# Tuning a minibinder against muconolactone Delta-isomerase

The binder in this study covered a patch of bacterial muconolactone Delta-isomerase made up of a helix, the exposed edge of a strand, and the loop joining them. That surface offered a mix of backbone hydrogen-bonding groups, hydrophobic side chains and charges. The 87-residue binder met it mostly with its own strands, helped by loops and a C-terminal helix.

Target sequence: MLFHVRMDVHLPHDLDPDVRADTVAREKAYSQRLQRAGKWPHLWRIAGEYSNISVFDVDSADELHDLLSALPLFPHMTIKVTPLATHPSKVTDALV

Starting binder: GNPAEIVMIGNLTQIMESENEYRYFEVGPDGKNREISKKEFIKKLKEIREKYEKYFEGSELEKMSDKEISKLSSKELFDLLDKAVSR

Structure prediction before any mutation:
């Protein structure tokens, strides 16, 4: 199942710099693991913001909820999830 | 799998599985989700609104009294949280 996900990050200005760096490094490693596993096929920076537009490919909303809750930056985020369906205008023939 | 809309703010999550079916969660210090009641969710939402004002800045939830928040239906709560996180 495909889900559109918008994530906005709200890091405190007074967060310990070493904690910030460790959390960001763990976030990068975790997100890359999900991308390589095929669960997170699209990840895009919203230009000018500490935010992303993403598409996840997972088996259920419950799985997605668990994966998002495990993000190291999760305590500093607001997240909106919208389920996606196949659009009737989608091109399905790859060779035309 | 069930298509659902999700709003996550701070350590709290509301899932809308259908127009009349809502589930509520918090994430503990261990990073694990725990399903909670609507009543417990509202109690914790009031707490994070006081602690993390920036998440709610400009939202209708910022301006509502604790009593008004306690009277929200699940649908009304979802719609307000959706506006707050979607800006």
């Amino acid at each position: 199942m495909l889900f559109h996900v918008r994530m906005d990050v709200h890091l405190p200005h007074d967060l310990d710099p070493d904690v910030r760096a460790d959390t960001v490094a763990r976030e990068k490693a975790y997100s890359q693991r999900l991308q390589r596993a095929g669960k997170w096929p699209h990840l895009w920076r919203i230009a000018g913001e500490y935010s992303n537009i993403s598409v996840f490919d997972v088996d259920s909303a419950d799985e997605l909820h668990d994966l998002l809750s495990a993000l190291p930056l999760f305590p500093h985020m607001t997240i909106k999830v919208t389920p996606l369906a196949t659009h009737p205008s989608k091109v399905t023939d790859a060779l035309v | 799998g069930n298509p659902a809309e999700i709003v996550m703010i701070g350590n709290l999550t509301q899932i809308m599985e259908s127009e009349n079916e809502y589930r509520y969660f918090e994430v503990g210090p261990d990073g694990k989700n725990r399903e909670i009641s609507k009543k417990e969710f509202i109690k914790k939402l009031k707490e994070i609104r006081e602690k993390y004002e920036k998440y709610f800045e400009g939202s209708e939830l910022e301006k509502m009294s604790d009593k008004e928040i306690s009277k929200l239906s699940s649908k009304e709560l979802f719609d307000l949280l959706d506006k707050a996180v979607s800006r």

Nothing was measured in a lab: all structures and effects on binding were predicted by a model. A script chose the replacements, and each trial was compared with the best design up to that point, called the incumbent.

## 1. E5K

Relative to the incumbent, E5K greatly weakened the predicted association with the target. E5, on the binder's first strand, had formed a salt bridge with target K80. With lysine there, the model could not place the binder reliably. The likely cause was the charge reversal, which removed an attraction and set two positive groups near each other. The starting design remained the incumbent.

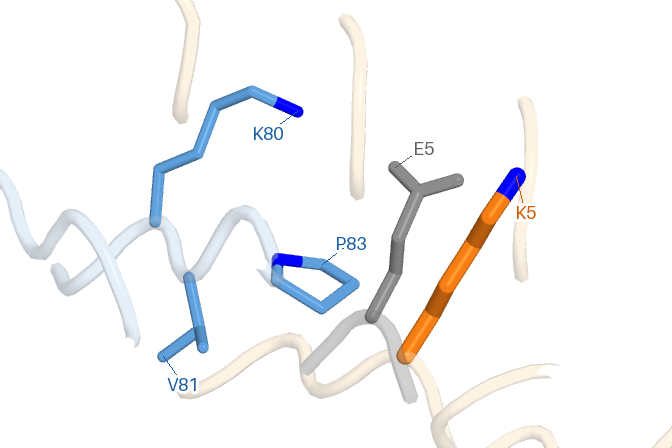
E5K near target K80, V81 and P83, with the old side chain in gray, the new one in orange and the target's residues in blue. Dashes in these pictures mark polar contacts in a single prediction; the description keeps to bonds found in a majority of the models.

## 2. G10F

Against the incumbent, the G10F variant lost heavily on predicted affinity. G10 sat in the loop after the binder's first strand, just brushing target F74, P75 and M77. The variant had no dependable bound structure and was dropped. A large aromatic side chain may simply not have fitted where the two loops approached each other.

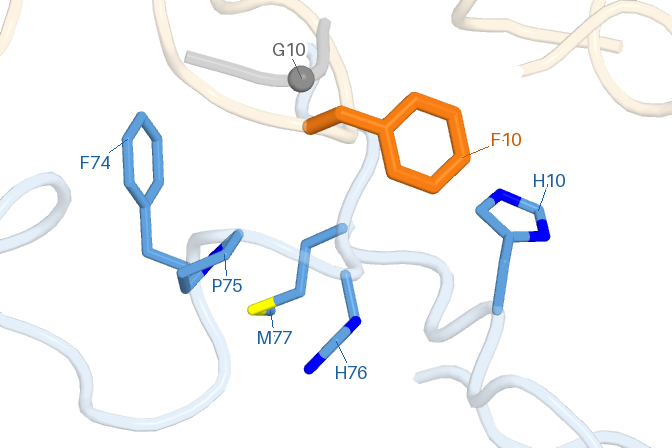
G10F laid onto the earlier design's pose, with target H10, F74, P75, H76 and M77.

## 3. Y22S

For Y22S, the computed verdict against the incumbent was much worse. Y22, on the binder's third strand, had no lasting contact with the target, yet the serine variant gave no trustworthy complex and was set aside. The contacts did not explain this. Possibly the aromatic ring supported the binder's own fold in a way that a small polar residue could not.

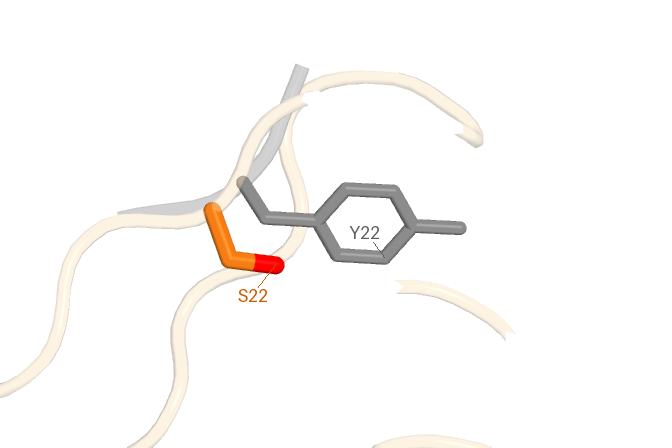
Y22S, with no target residue close enough to be drawn.

## 4. M8F

Versus the incumbent, M8F was predicted to bind far worse. M8, on the binder's first strand, had nestled against target H65, L68, F74 and I79, while its backbone hydrogen-bonded to that of I79. Phenylalanine left the binding arrangement uncertain. It is also hydrophobic, but its rigid ring probably could not follow a space that suited a slender, flexible chain. M8 stayed.

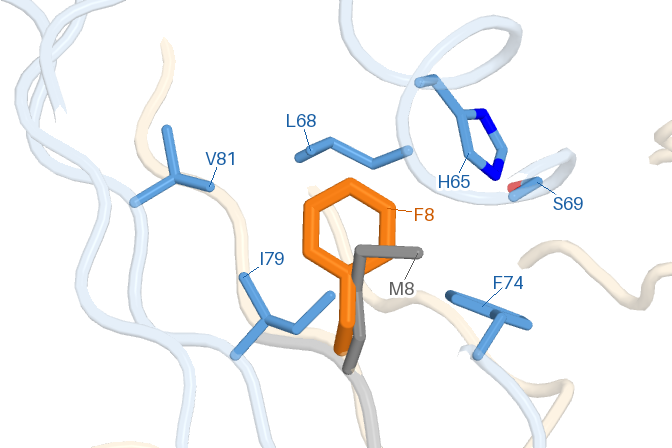
M8F among target H65, L68, S69, F74, I79 and V81.

## 5. R87Y

With R87Y, the binder was expected to grip the target more loosely than the incumbent did. Arginine, at the binder's C-terminal tip, had only grazed target H10, and tyrosine grazed target R6 instead. Elsewhere, binder V85 gained contact with target K80, while binder M8 lost touch with target H65. These small shifts offered no clear explanation, and the replacement was discarded.

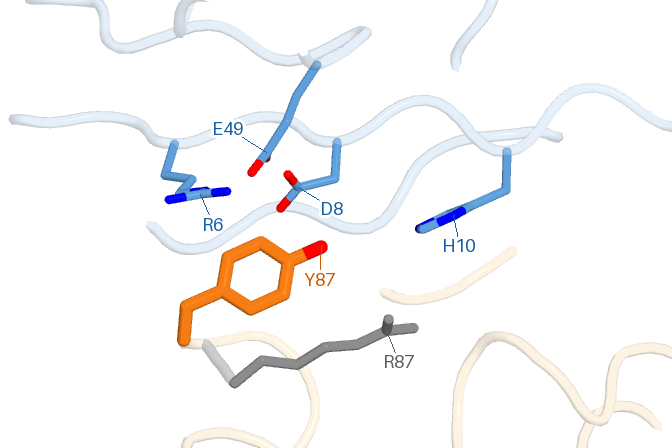
R87Y near target R6, D8, H10 and E49.

## 6. R23L

R23L sharply weakened the modelled association relative to the incumbent. From the binder's third strand, R23 had made a salt bridge with D62 on the target helix. The leucine variant could not be positioned with any certainty, so arginine stayed. Binder E17 also lay close to D62, and removing the positive charge may have both cost an attraction and left two acids uncompensated.

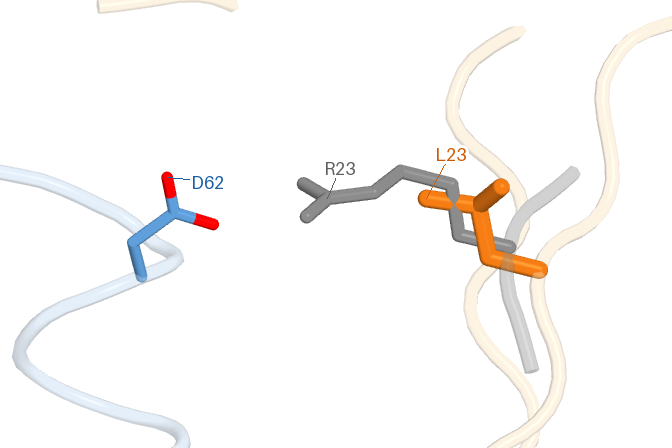
R23L beside target D62.

## 7. I6M

The I6M variant beat the incumbent on predicted affinity. On the binder's first strand, I6 had rested against target V81 and shared a backbone hydrogen bond with it. Methionine kept both interactions and also reached A61 and H65 on the target helix. Its longer, unbranched side chain apparently bridged a gap that isoleucine could not. The I6M design became the incumbent.

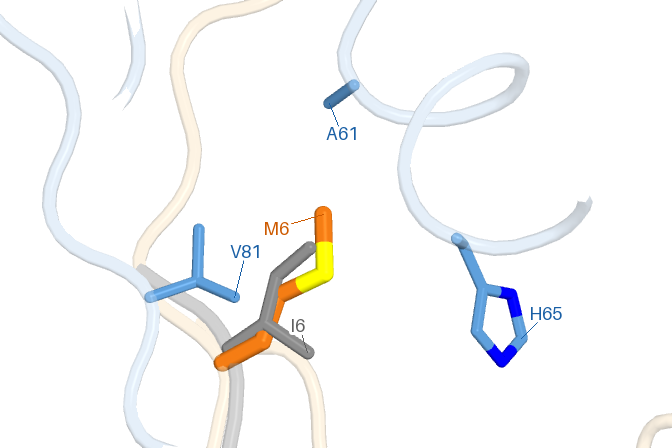
I6M with target A61, H65 and V81.

## 8. Y22F

Y22F came out about equivalent to the incumbent in the predictions. Neither tyrosine nor phenylalanine made steady contact with the target from this third-strand position. Taken with Y22S, the result suggested that the hydroxyl was dispensable while the ring mattered, perhaps for packing within the binder. With nothing gained, tyrosine was retained.

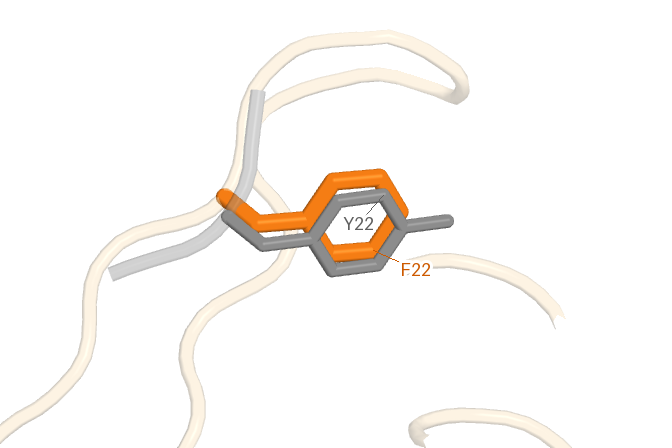
Y22F, with no target residue near enough to show.

## 9. N11G

N11G was computed to bind better than the incumbent. Asparagine, in the loop after the binder's first strand, had lightly touched target F74. Glycine was in similarly faint contact with F74 and P75, too small a change to account for the gain. Because glycine can adopt backbone angles that strain other residues, it may have let the loop settle more comfortably. The incumbent now carried I6M+N11G.

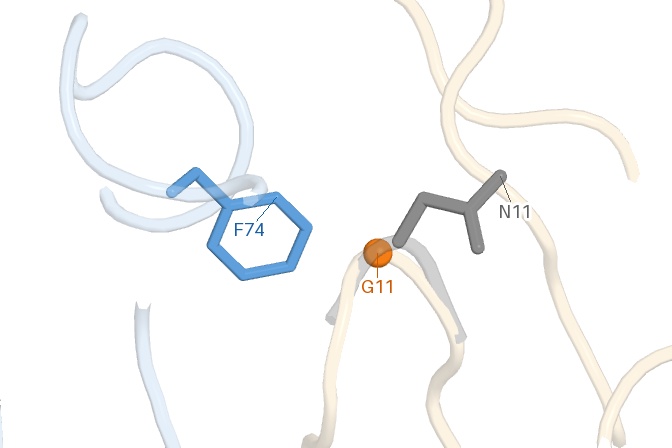
N11G next to target F74.

## 10. K39E

Once K39E was made, the predicted grip was about as tight as the incumbent's. This position on the binder's first helix had no persistent target contact with either charge, which probably explained the tolerance. Binder M8 regained a contact with target H65 that the incumbent lacked, but with no evident benefit. The replacement was not carried forward.

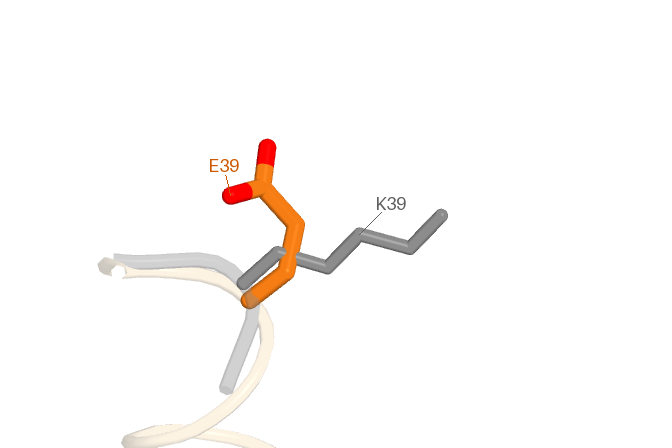
K39E, with no target residue within drawing range.

## 11. E5I

Relative to the incumbent, E5I weakened the computed association. Binder E5 had been pairing with target K80 and leaning on P83, and isoleucine kept only the P83 contact. Elsewhere, binder R23 lost its salt bridge to target D62 and binder D82 stopped packing against K80, though binder M8 picked up target H65. The missing charge pairs plausibly outweighed any hydrophobic gain, and E5 stayed.

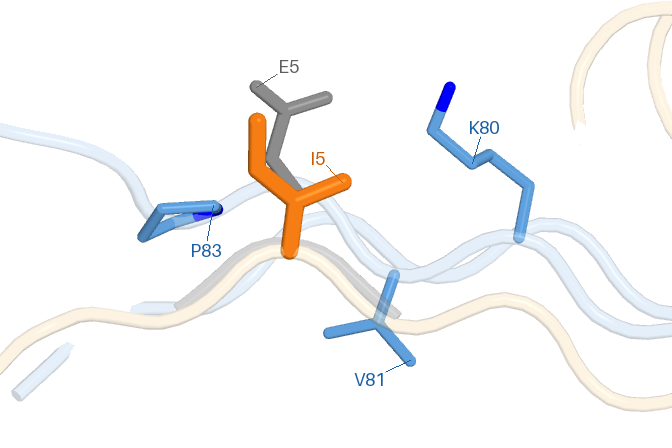
E5I near target K80, V81 and P83.

## 12. M8W

Against the incumbent, the M8W variant lost by a wide margin on modelled affinity. Binder M8 had been lodged against target L68, F74 and I79, with its backbone bonded to I79. Tryptophan yielded no convincing complex and was rejected. As with phenylalanine, a bulky ring probably crowded the site and may have pushed the paired strands apart.

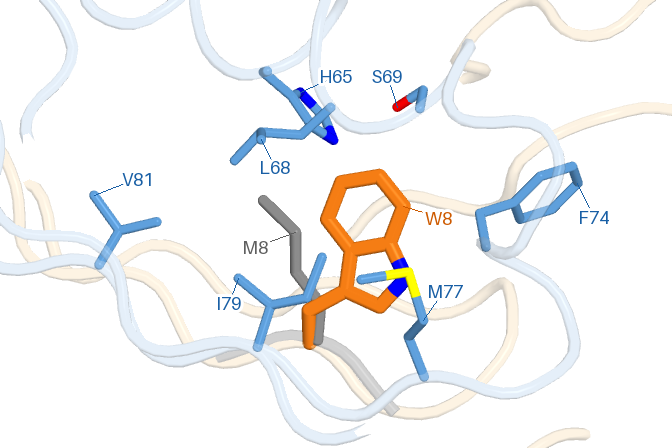
M8W among target H65, L68, S69, F74, M77, I79 and V81.

## 13. E5F

The prediction for E5F was worse than for the incumbent. Phenylalanine preserved the first strand's contact with target P83 but could not form glutamate's salt bridge with K80. A new hydrogen bond from binder S86 to K80, and contact between binder M8 and target H65, did not make up the difference. Every replacement tried here had removed the negative charge, pointing to it as the valuable feature, and E5 was kept.

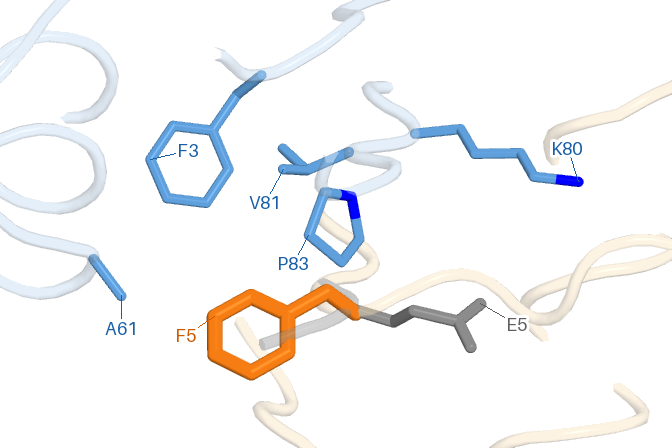
E5F with target F3, A61, K80, V81 and P83.

## 14. M8R

Versus the incumbent, M8R was expected to bind much worse. No reliable bound arrangement emerged when arginine took the place of the methionine lying against target L68, F74 and I79. Arginine is flexible, but it is also longer and charged, and burying it among hydrophobic residues would be costly. The site seemed to select for both shape and nonpolar character, so M8 remained.

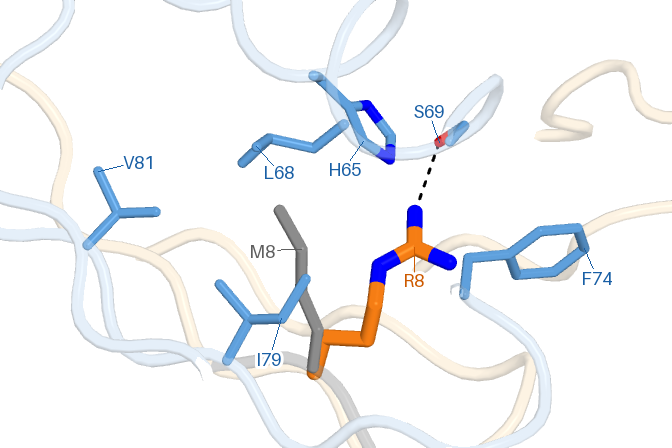
M8R among target H65, L68, S69, F74, I79 and V81.

## 15. G10P

With G10P, the binder was predicted to grip the target more tightly than the incumbent did. In the incumbent, this loop glycine had a backbone hydrogen bond with target M77. Proline traded it for snug contact with P75 and M77. Nearby, binder M6 reached target L64 and binder M8 regained target H65.

There were losses too: the hydrogen bonds from binder N33 to target H65 and from binder Y55 to the target's P75 backbone disappeared, as did binder V85's contact with target K80. Proline's compact ring probably filled a space too tight for phenylalanine, and it may have stiffened the loop. G10P was carried forward.

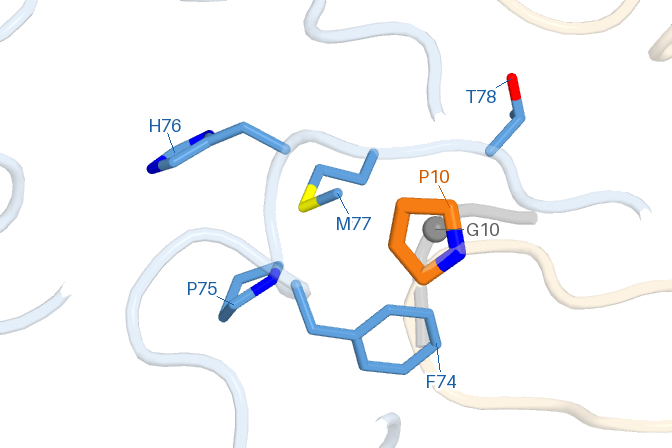
G10P against target F74, P75, H76, M77 and T78.

## 16. L81I

Relative to the incumbent, L81I left the predicted association essentially unchanged. Neither residue engaged the target consistently from this spot on the binder's third helix, and the two are similar in size and chemistry. Binder E5 gained contact with target P83, and binder Y55 with target T78, without a detectable advantage. Leucine was kept.

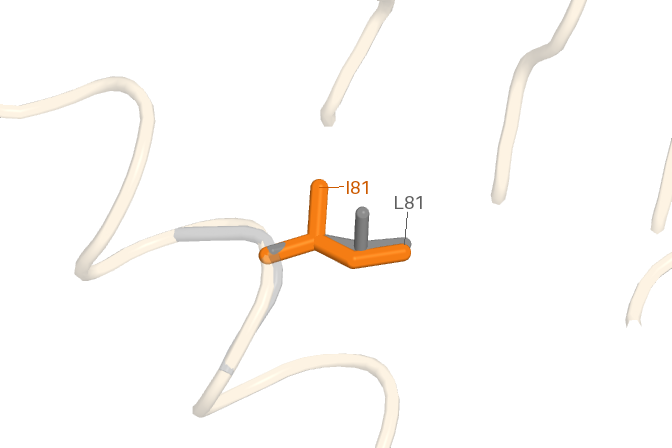
L81I, with no target residue close enough to appear.

## The resulting design

The best design overall carried I6M+G10P+N11G. It was predicted to bind far better than the starting design, with a confidently modelled interface.

Final binder: GNPAEMVMIPGLTQIMESENEYRYFEVGPDGKNREISKKEFIKKLKEIREKYEKYFEGSELEKMSDKEISKLSSKELFDLLDKAVSR

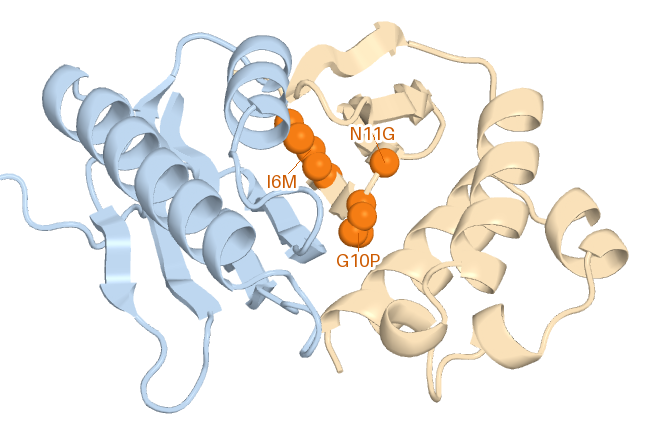
The whole final complex, with the target in pale blue, the binder in pale orange and the side chains that differ from the start as orange spheres.

## What this target wants from a binder

The predictions favored a binder strand paired with the target's strand edge, through backbone hydrogen bonds from binder positions 6 and 8 to target V81 and I79. Methionine suited both positions. At 6 it reached target A61, L64, H65 and V81, and at 8 it fitted against target H65, L68, F74 and I79, where aromatic rings and arginine fared very poorly.

In the following binder loop, the model preferred proline at 10, against target P75 and M77, and glycine at 11. A bulky phenylalanine at 10 was strongly disfavored.

Around this core, the predictions favored complementary charges: an acid at binder position 5 for target K80, and arginine at 23 for target D62. Hydrophobic replacements did worse at both, and reversing the charge at 5 was especially damaging. Binder T13, I15, F25 and N33 also gathered around target H65, and binder D82 paired with K80, though none of these was varied.

Away from the main contacts, the predictions favored keeping an aromatic ring at binder position 22 and arginine over tyrosine at 87, while the replacements tried at 39 and 81 made little difference.